# Designing a minibinder against YgiN

The target is the quinol monooxygenase YgiN from Microbulbifer.

Target sequence: MDGYTVSVVFEANNDQVEEMEEVVKDVYLPSIRESGMREYRWYRSRQNPNTFLLFMTWDSQAAFQAHVNTPHIQKAEADFVSKGILVKPAPESYWQYIKP

Starting binder sequence: EEEEEEEEETIKERILRYIAWKLKEIHENGQNADYLFGILKLIIEEDDVELDDEFLSKLEEIFDRYGGVAEDFKEKFKKFLKKN

The predicted pose of the binder on its target:
């Protein structure tokens, strides 16, 4: 099964990198325990220290939609806006597995 | 006494930009906007955001722009306004 893969690029404001790191910590464990989670990995950009990548794969689009509806993700998204953590809303990209 | 040439984005401006961005993204990807109401509610309540006529009018404009995707979200928001 191919799964449903989403990447998200977060660009934290210069004075908000520590706040971004706290969000990452707060969402990680609850997210990897969700039903339908296959992969949930955070990365820091080697080129731009304020840039974070979330790369995730869910069993289905429905599982991804359940994820975005969880309290821990809703709180994280609210915090991004309330605290002005991000330079702009984080763009999402959607990927299809290529079976070599 | 320093002259400020830069405008800091207000909480209301951040909300408007966020909602417009997310609705556009949801629309383009055939997704469901139901989750956005919960997020908006949290922001408004946690930051005691004033729901003045100008802000509400701008939100309505964004909702109208994305009609079908925002329909359920708009209805939930109307119910929320009645409580406040």
């Amino acid at each position: 099964m191919d799964g449903y893969t989403v990447s998200v690029v977060f660009e934290a404001n210069n004075d908000q990198v520590e706040e971004m790191e706290e969000v990452v910590k707060d969402v990680y464990l609850p997210s990897i325990r969700e039903s339908g989670m296959r992969e949930y990995r955070w990365y820091r950009s080697r080129q731009n220290p304020n840039t974070f990548l979330l790369f995730m794969t869910w069993d289905s689009q429905a599982a991804f939609q359940a994820h975005v509806n969880t309290p821990h993700i809703q709180k994280a998204e609210a915090d991004f806006v309330s605290k002005g953590i991000l330079v702009k809303p984080a763009p999402e990209s959607y990927w299809q597995y290529i079976k070599p | 006494e320093e002259e400020e040439e830069e405008e800091e984005e207000t909480i209301k401006e951040r909300i408007l930009r966020y909602i417009a961005w997310k609705l556009k993204e949801i629309h383009e990807n055939g997704q469901n906007a139901d989750y956005l109401f919960g997020i908006l509610k949290l922001i408004i309540e946690e930051d005691d955001v004033e729901l003045d006529d100008e802000f509400l009018s701008k939100l309505e404009e964004i909702f109208d722009r994305y009609g079908g995707v925002a329909e359920d979200f708009k209805e939930k928001f109307k119910k929320f306004l009645k409580k406040n």

All structures and binding outcomes described here are computed predictions, and none comes from an experiment.

## Helix 1 and its partners on helix 2

What happens in the first round, when the starting binder, the initial template, takes K22M/E46G/D47G?

The variant comes out behind in the prediction. On helix 1, M22 rests against the target's P89, replacing the salt bridge from K22 to the target's E92. The glycines on helix 2 give up a salt bridge to the target's K75 and a hydrogen bond to its S82, and the binder shifts position. Lost polar anchors and a more flexible helix could both contribute.

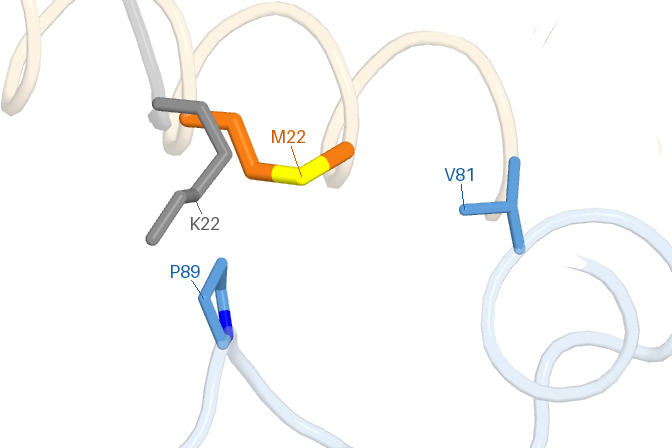
K22M near target V81 and P89, with the old binder laid onto the new pose, the old side chain gray, the new one orange and target residues blue. Dashes in these pictures mark polar contacts in a single prediction; the description keeps to bonds found in a majority of the models.

How does the binder fare with R14E/K22F, both on helix 1?

It comes out far behind, and the prediction cannot place it reliably on the target. In the template, R14 hydrogen-bonds to the target backbone at V81 and S82, while K22 pairs with the target's E92. Glutamate cannot donate those bonds and phenylalanine cannot form a salt bridge, so either substitution may be costly.

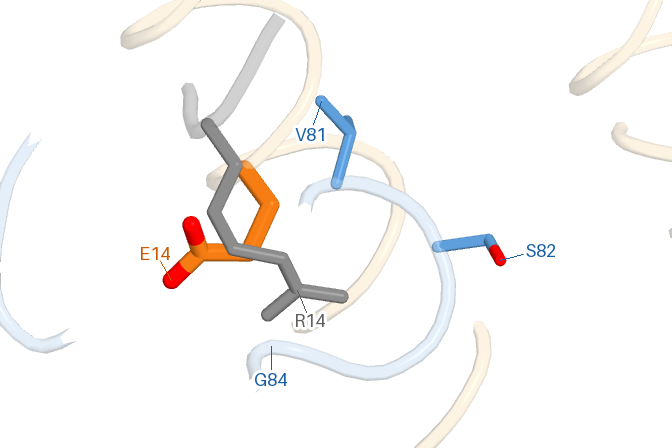
R14E with target V81, S82 and G84.

Where does E25Y/I39Q, with one substitution on each of these helices, leave the design?

The prediction puts it far behind the template. Y25 reaches the target's Y94 but drops the hydrogen bond that E25 makes to the backbone of target E92. Q39 stays against the target's Q74 and E77 but no longer covers its A78, a small nonpolar surface that probably suits isoleucine better than an amide.

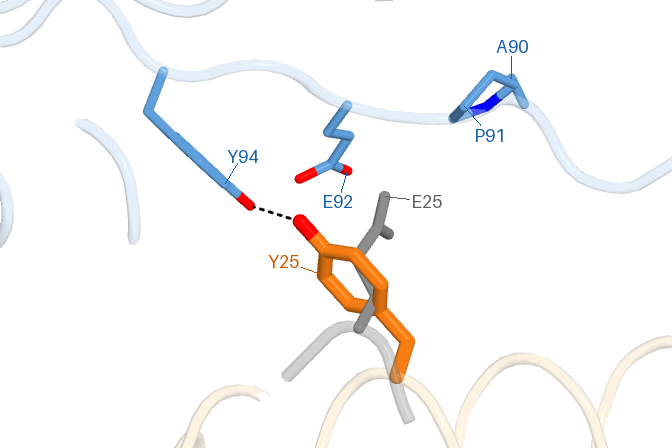
E25Y with target A90, P91, E92 and Y94.

What if helix 1 becomes less polar through R14L/Y18A/E25L?

This variant comes out far behind. The leucines still touch the target's V81 and E92 but cannot make the old hydrogen bonds to its backbone. A18 loses the tyrosine's bond to target E77 and only grazes the surface. Nonpolar contact seems a poor exchange for these bonds, even though the binder's K22 gains a salt bridge to target E77.

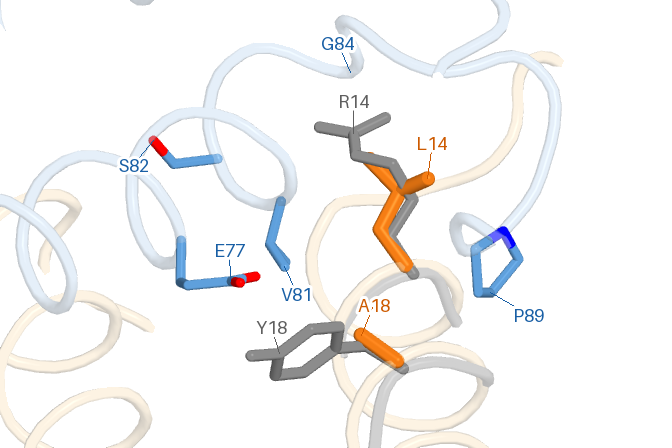
R14L and Y18A with target E77, V81, S82, G84 and P89.

## The connecting loop and the helices beside it

How does Q31W/I39H, in the loop and helix 2, compare with the template?

It lands far behind in the prediction. W31 spreads over the target's F64, Q65 and Y94, but loses glutamine's hydrogen bond to that tyrosine. H39, like Q39 earlier, leaves the target's A78, and the binder's Y35 loses its backbone hydrogen bond to target Q74. Broader contact from the loop apparently does not make up for these losses.

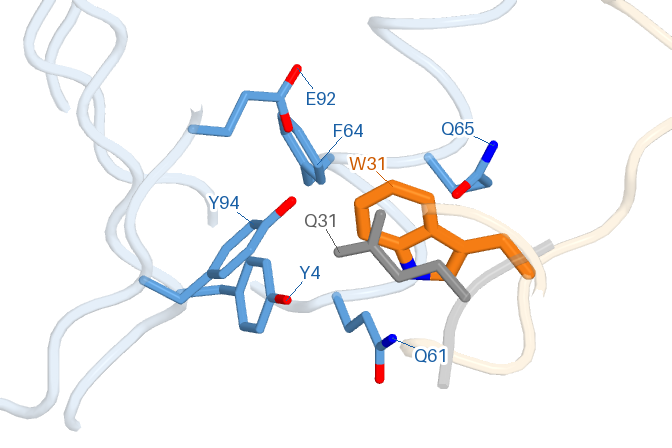
Q31W with target Q61, F64, Q65 and Y94.

What comes of W21F/Q31G, in helix 1 and the loop?

The pair comes out ahead in the prediction and becomes the new template. F21 keeps tryptophan's contacts with the target's P89 and P91 and adds A90 between them. G31 gives up the target's Y94 and only brushes its Q61 and Q65, while the binder's I11 loosens from target V81 and S82. The smaller ring may fit the proline-rich patch better, or glycine may ease the turn, but the round cannot separate the two.

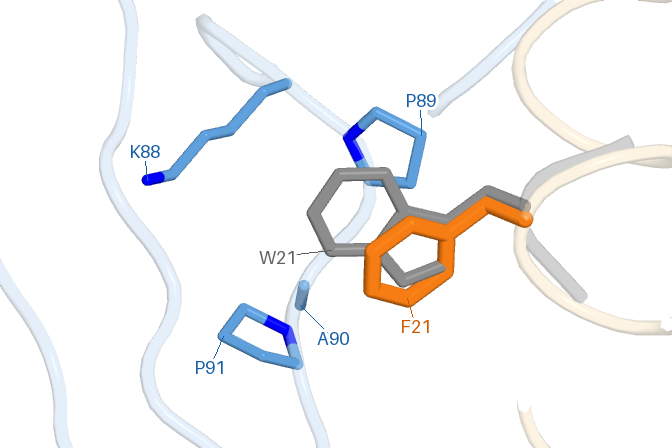
W21F with target K88, P89, A90 and P91.

With W21F/Q31G carried forward, what does I11L/N32L/D47N do?

The result is about level in the prediction, so the template stays. On helix 1, L11 sits more closely on the target's V81 and S82, whereas L32 in the loop loses a backbone hydrogen bond to target Q65. These effects may cancel. N47 keeps the bond to target S82, suggesting that this contact needs no negative charge.

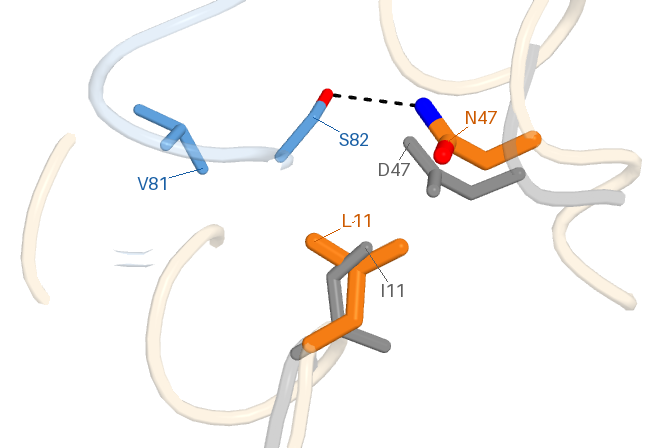
I11L and D47N with target V81 and S82.

## Helix 2 opposite the target's Q74

What is the effect of E7K/G38K/I39V, in the N-terminal loop and helix 2?

The design comes out far behind, with no dependable binding arrangement predicted. In the template, E7 has no lasting contact, G38 lies just within reach of the target's Q74, and I39 covers the target's Q74, E77 and A78. Lysine at position 38 might crowd the approach, but without a reliable structure the cause remains open.

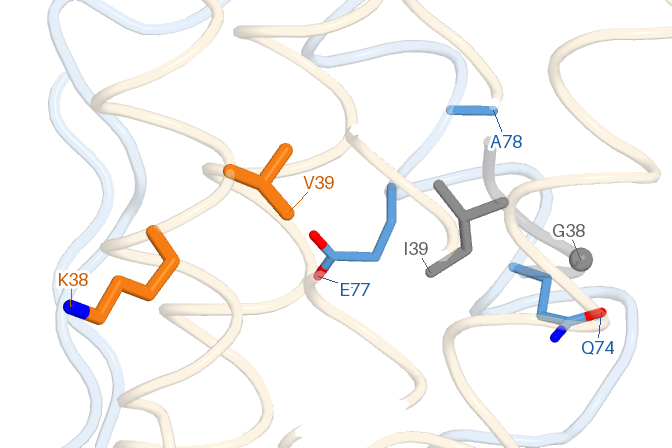
I39V and G38K near target Q74, E77 and A78, with the variant laid onto the earlier design's pose.

How does Y35A/G38K, entirely within helix 2, turn out?

In the prediction it falls far behind the template. A35 loses the tyrosine's packing against target V68 and N69, along with a backbone hydrogen bond to target Q74. K38 finds no stable partner, and the binder's L42 also comes away from Q74. The likely cost is the loss of a broad aromatic surface with nothing to replace it, though the lysine may add its own penalty.

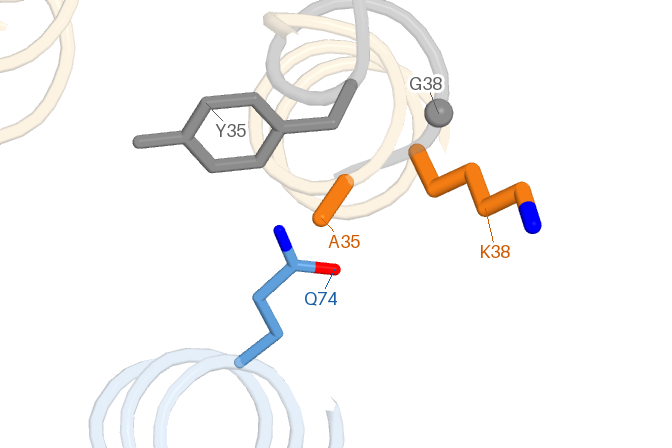
Y35A and G38K near target Q74, with the old binder laid onto the new pose.

## Along the face of helix 1

What follows from Y18W/F21V/N29E?

This combination comes out far behind. W18 still lies on the target's V81 but lacks the hydroxyl that bonds to its E77. V21 reaches only P89 of the target's P89–P91 patch, while E29 keeps the contact with target Y94. The contacts point toward binder positions 18 and 21, although the added charge at 29 cannot be ruled out.

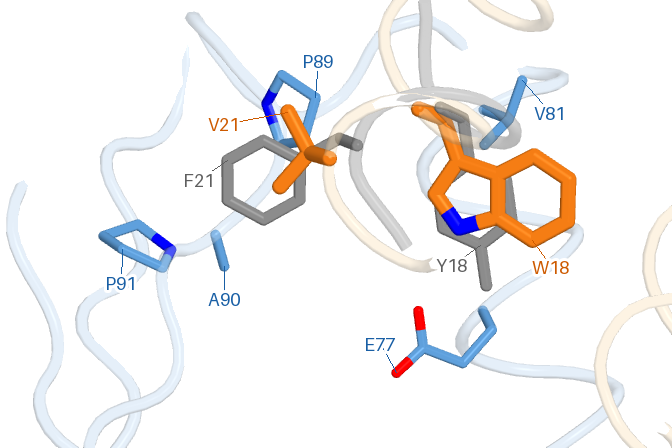
Y18W and F21V with target E77, V81, P89, A90 and P91.

Where does Y18N/K22E stand against the template?

It stands far behind in the prediction, which yields no trustworthy placement. Asparagine is probably too short to span the target's E77 and V81 as Y18 does. K22E puts a negative charge where lysine pairs with the target's E92, plausibly turning attraction into repulsion.

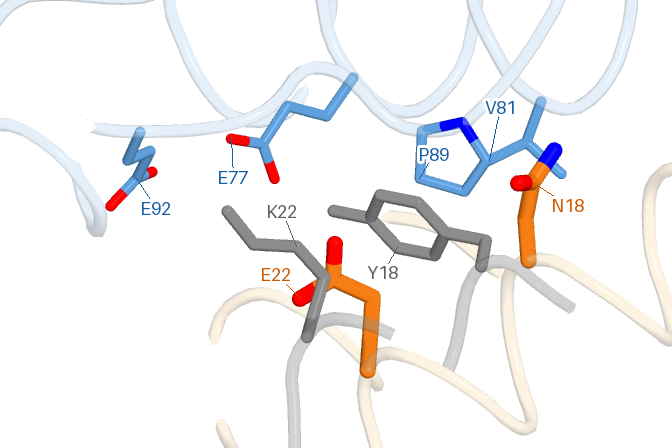
Y18N and K22E with target E77, V81, P89 and E92.

What does the round with I15F/R17S/E25A show?

The variant comes out behind. Despite its size, F15 only skims the target's V81, as isoleucine does. S17 loses arginine's hydrogen bond to the backbone of target V87 and most of its contact with target K88 and P89. A25 no longer engages the target's E92. The shortened side chains seem unable to reach this target loop properly.

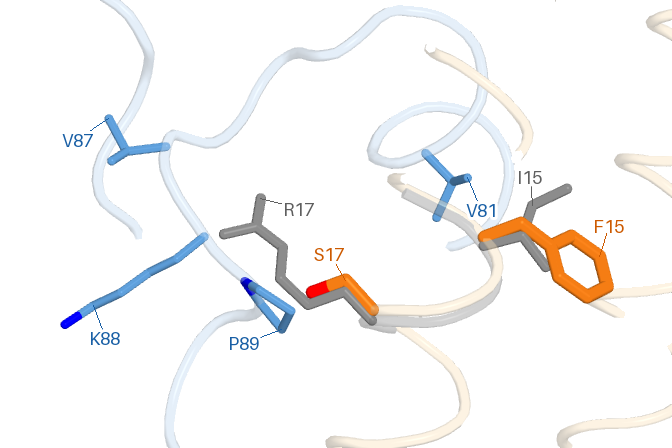
R17S and I15F with target V81, V87, K88 and P89.

## Across helices 1 and 2

How does the design respond to R14Q/Y35R/L42G?

It drops far behind in the prediction. Q14 touches the target's V81 without arginine's bonds to the backbone, R35 retains only target V68, and G42 leaves target Q74 and A78. Farther along helix 2, the links from E46 to target K75 and from D47 to target S82 also disappear, suggesting a general loosening.

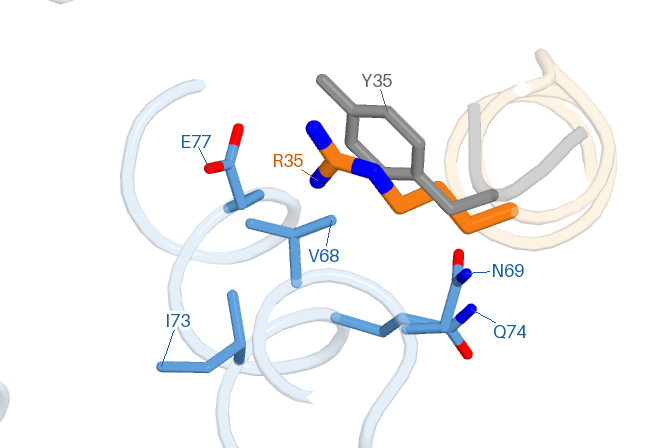
Y35R with target V68, N69, I73, Q74 and E77.

And what happens with F21L/Y35R?

This pair also comes out far behind. Here R35 is well connected, with a hydrogen bond to the backbone of target V68 and a salt bridge to target E77. L21, however, hardly reaches the target's P89, and the binder's R17 and N29 lose their holds on target V87 and Y94, respectively. An aromatic ring at position 21 may help seat much of helix 1.

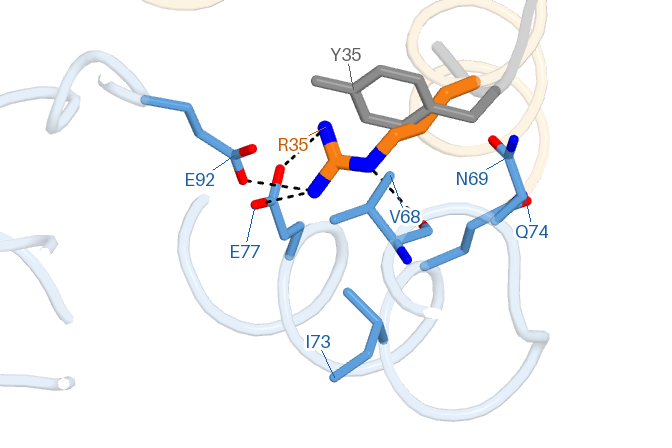
Y35R with target V68, N69, Q74, E77 and E92.

What does Y18H/E25R, on helix 1, do to the prediction?

It leaves the design far behind the template. H18 keeps the target's V81 but loses the hydrogen bond to its E77. R25 preserves the bond to the backbone of target E92 and removes a close pairing of negative charges, yet no longer packs against that residue. Any electrostatic relief seems to be outweighed.

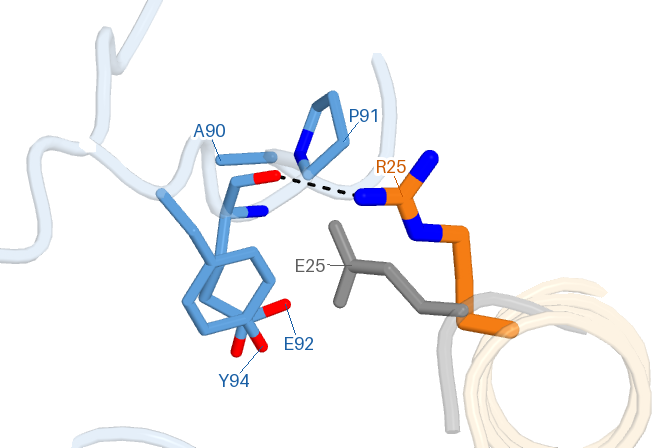
E25R with target A90, P91, E92 and Y94.

## Helix 2 around the target's A78

How does E25L/I39L/D47E fare?

The variant comes out far behind in the prediction. On helix 1, L25 touches the target's E92 without a hydrogen bond, and on helix 2, E47 does the same at target S82. L39 keeps the target's E77 and A78, but both it and the binder's L42 lose target Q74. Side-chain length and branching may matter even when the chemistry is similar.

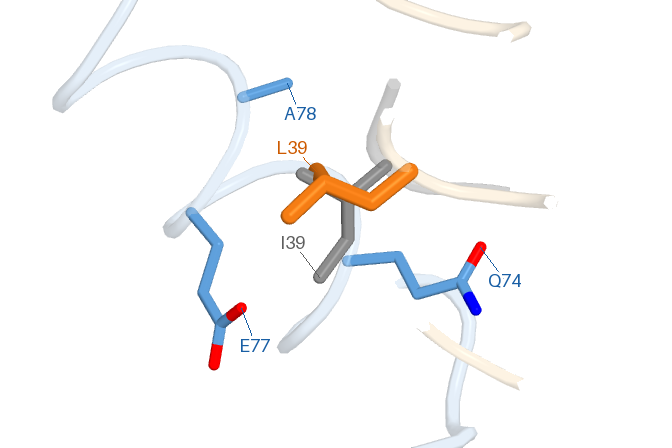
I39L with target Q74, E77 and A78.

What results from G30H/I43Y, in the connecting loop and helix 2?

The prediction places it far behind. H30, like glycine, has only a glancing contact with the target's Q61, and Y43 meets target A78 and V81 just as isoleucine does. Those contacts explain little. The binder's E46 does lose its salt bridge to target K75, perhaps because the larger ring displaces helix 2.

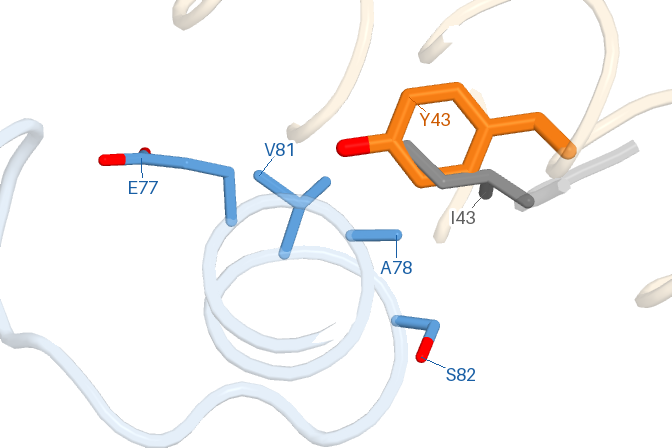
I43Y with target E77, A78, V81 and S82.

Where does Y18H/N29Y/I43L, spread over helices 1 and 2, come out?

It comes out behind the template. This time H18 keeps the hydrogen bond to target E77, while Y29 stays on target Y94 and L43 adds target S82 to its contacts. Elsewhere, the binder's D47 loses its bond to that serine and R17 leaves target K88. These indirect losses may matter, but the contacts offer no clear explanation.

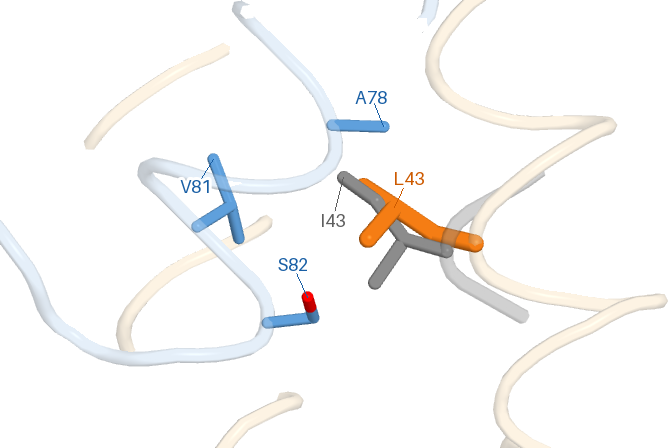
I43L with target A78, V81 and S82.

What is the outcome of I39V/L42I/F73V, in helices 2 and 4?

This design comes out ahead in the prediction and becomes the template. V39 keeps the target's Q74, E77 and A78, and I42 adds target K75 to the contacts leucine makes. The binder's R14 and Y18 gain packing on target V81 and E77, respectively, although Y35 loses its backbone bond to target Q74. Binder position 73 has no lasting target contact before or after, so any effect there is presumably indirect. The beta-branched side chains may seat helix 2 better, but no single substitution can be credited.

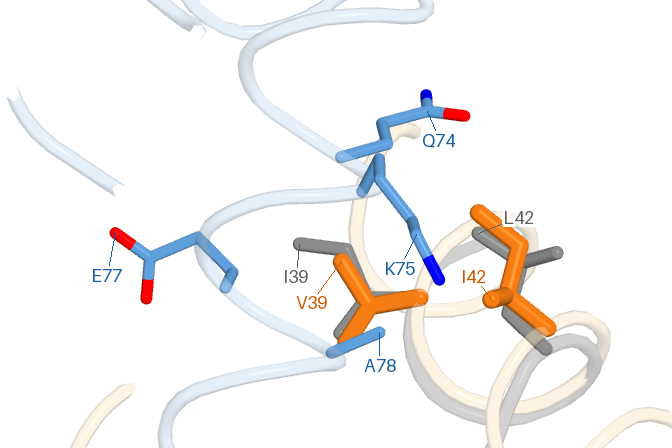
I39V and L42I with target Q74, K75, E77 and A78.

## The whole interface

The best design overall carries W21F/Q31G/I39V/L42I/F73V. It comes out ahead of the starting binder, and its interface is predicted with confidence.

Final binder sequence: EEEEEEEEETIKERILRYIAFKLKEIHENGGNADYLFGVLKIIIEEDDVELDDEFLSKLEEIFDRYGGVAEDVKEKFKKFLKKN

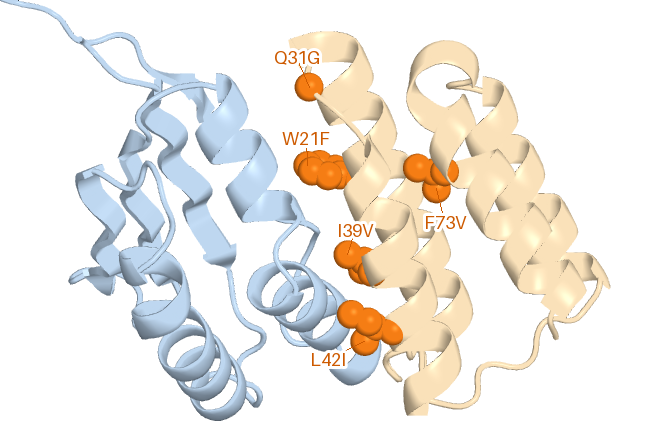
The final complex, with the target pale blue, the binder pale orange and side chains that differ from the start as orange spheres.

What does this target want from a binder?

Every round changes several residues, so preferences at single positions are inferences. On helix 1, the predictions favor long hydrogen-bond donors that reach the target's backbone: R14 for target V81 and S82, and R17 for target V87. They also favor tyrosine at 18 against target E77 and V81, and an aromatic ring at 21, phenylalanine in the best design, over target P89–P91. The target's E92 is held by a salt bridge from K22 and a bond to its backbone from E25, despite the like charge.

On helix 2, the predictions favor Y35 against target V68 and N69, followed by compact, beta-branched nonpolar residues at 39, 42 and 43 around target A78. Beyond these, E46 pairs with target K75, and a short polar side chain at 47 bonds to target S82.

The predictions go against designs that shorten or reverse the charge of helix 1's basic residues, remove the rings at binder positions 18, 21 or 35, or place lysine at 38, a polar residue at 39 or a bulky ring at 43. They favor modest adjustments to nonpolar fit that leave the polar anchors of both helices in place.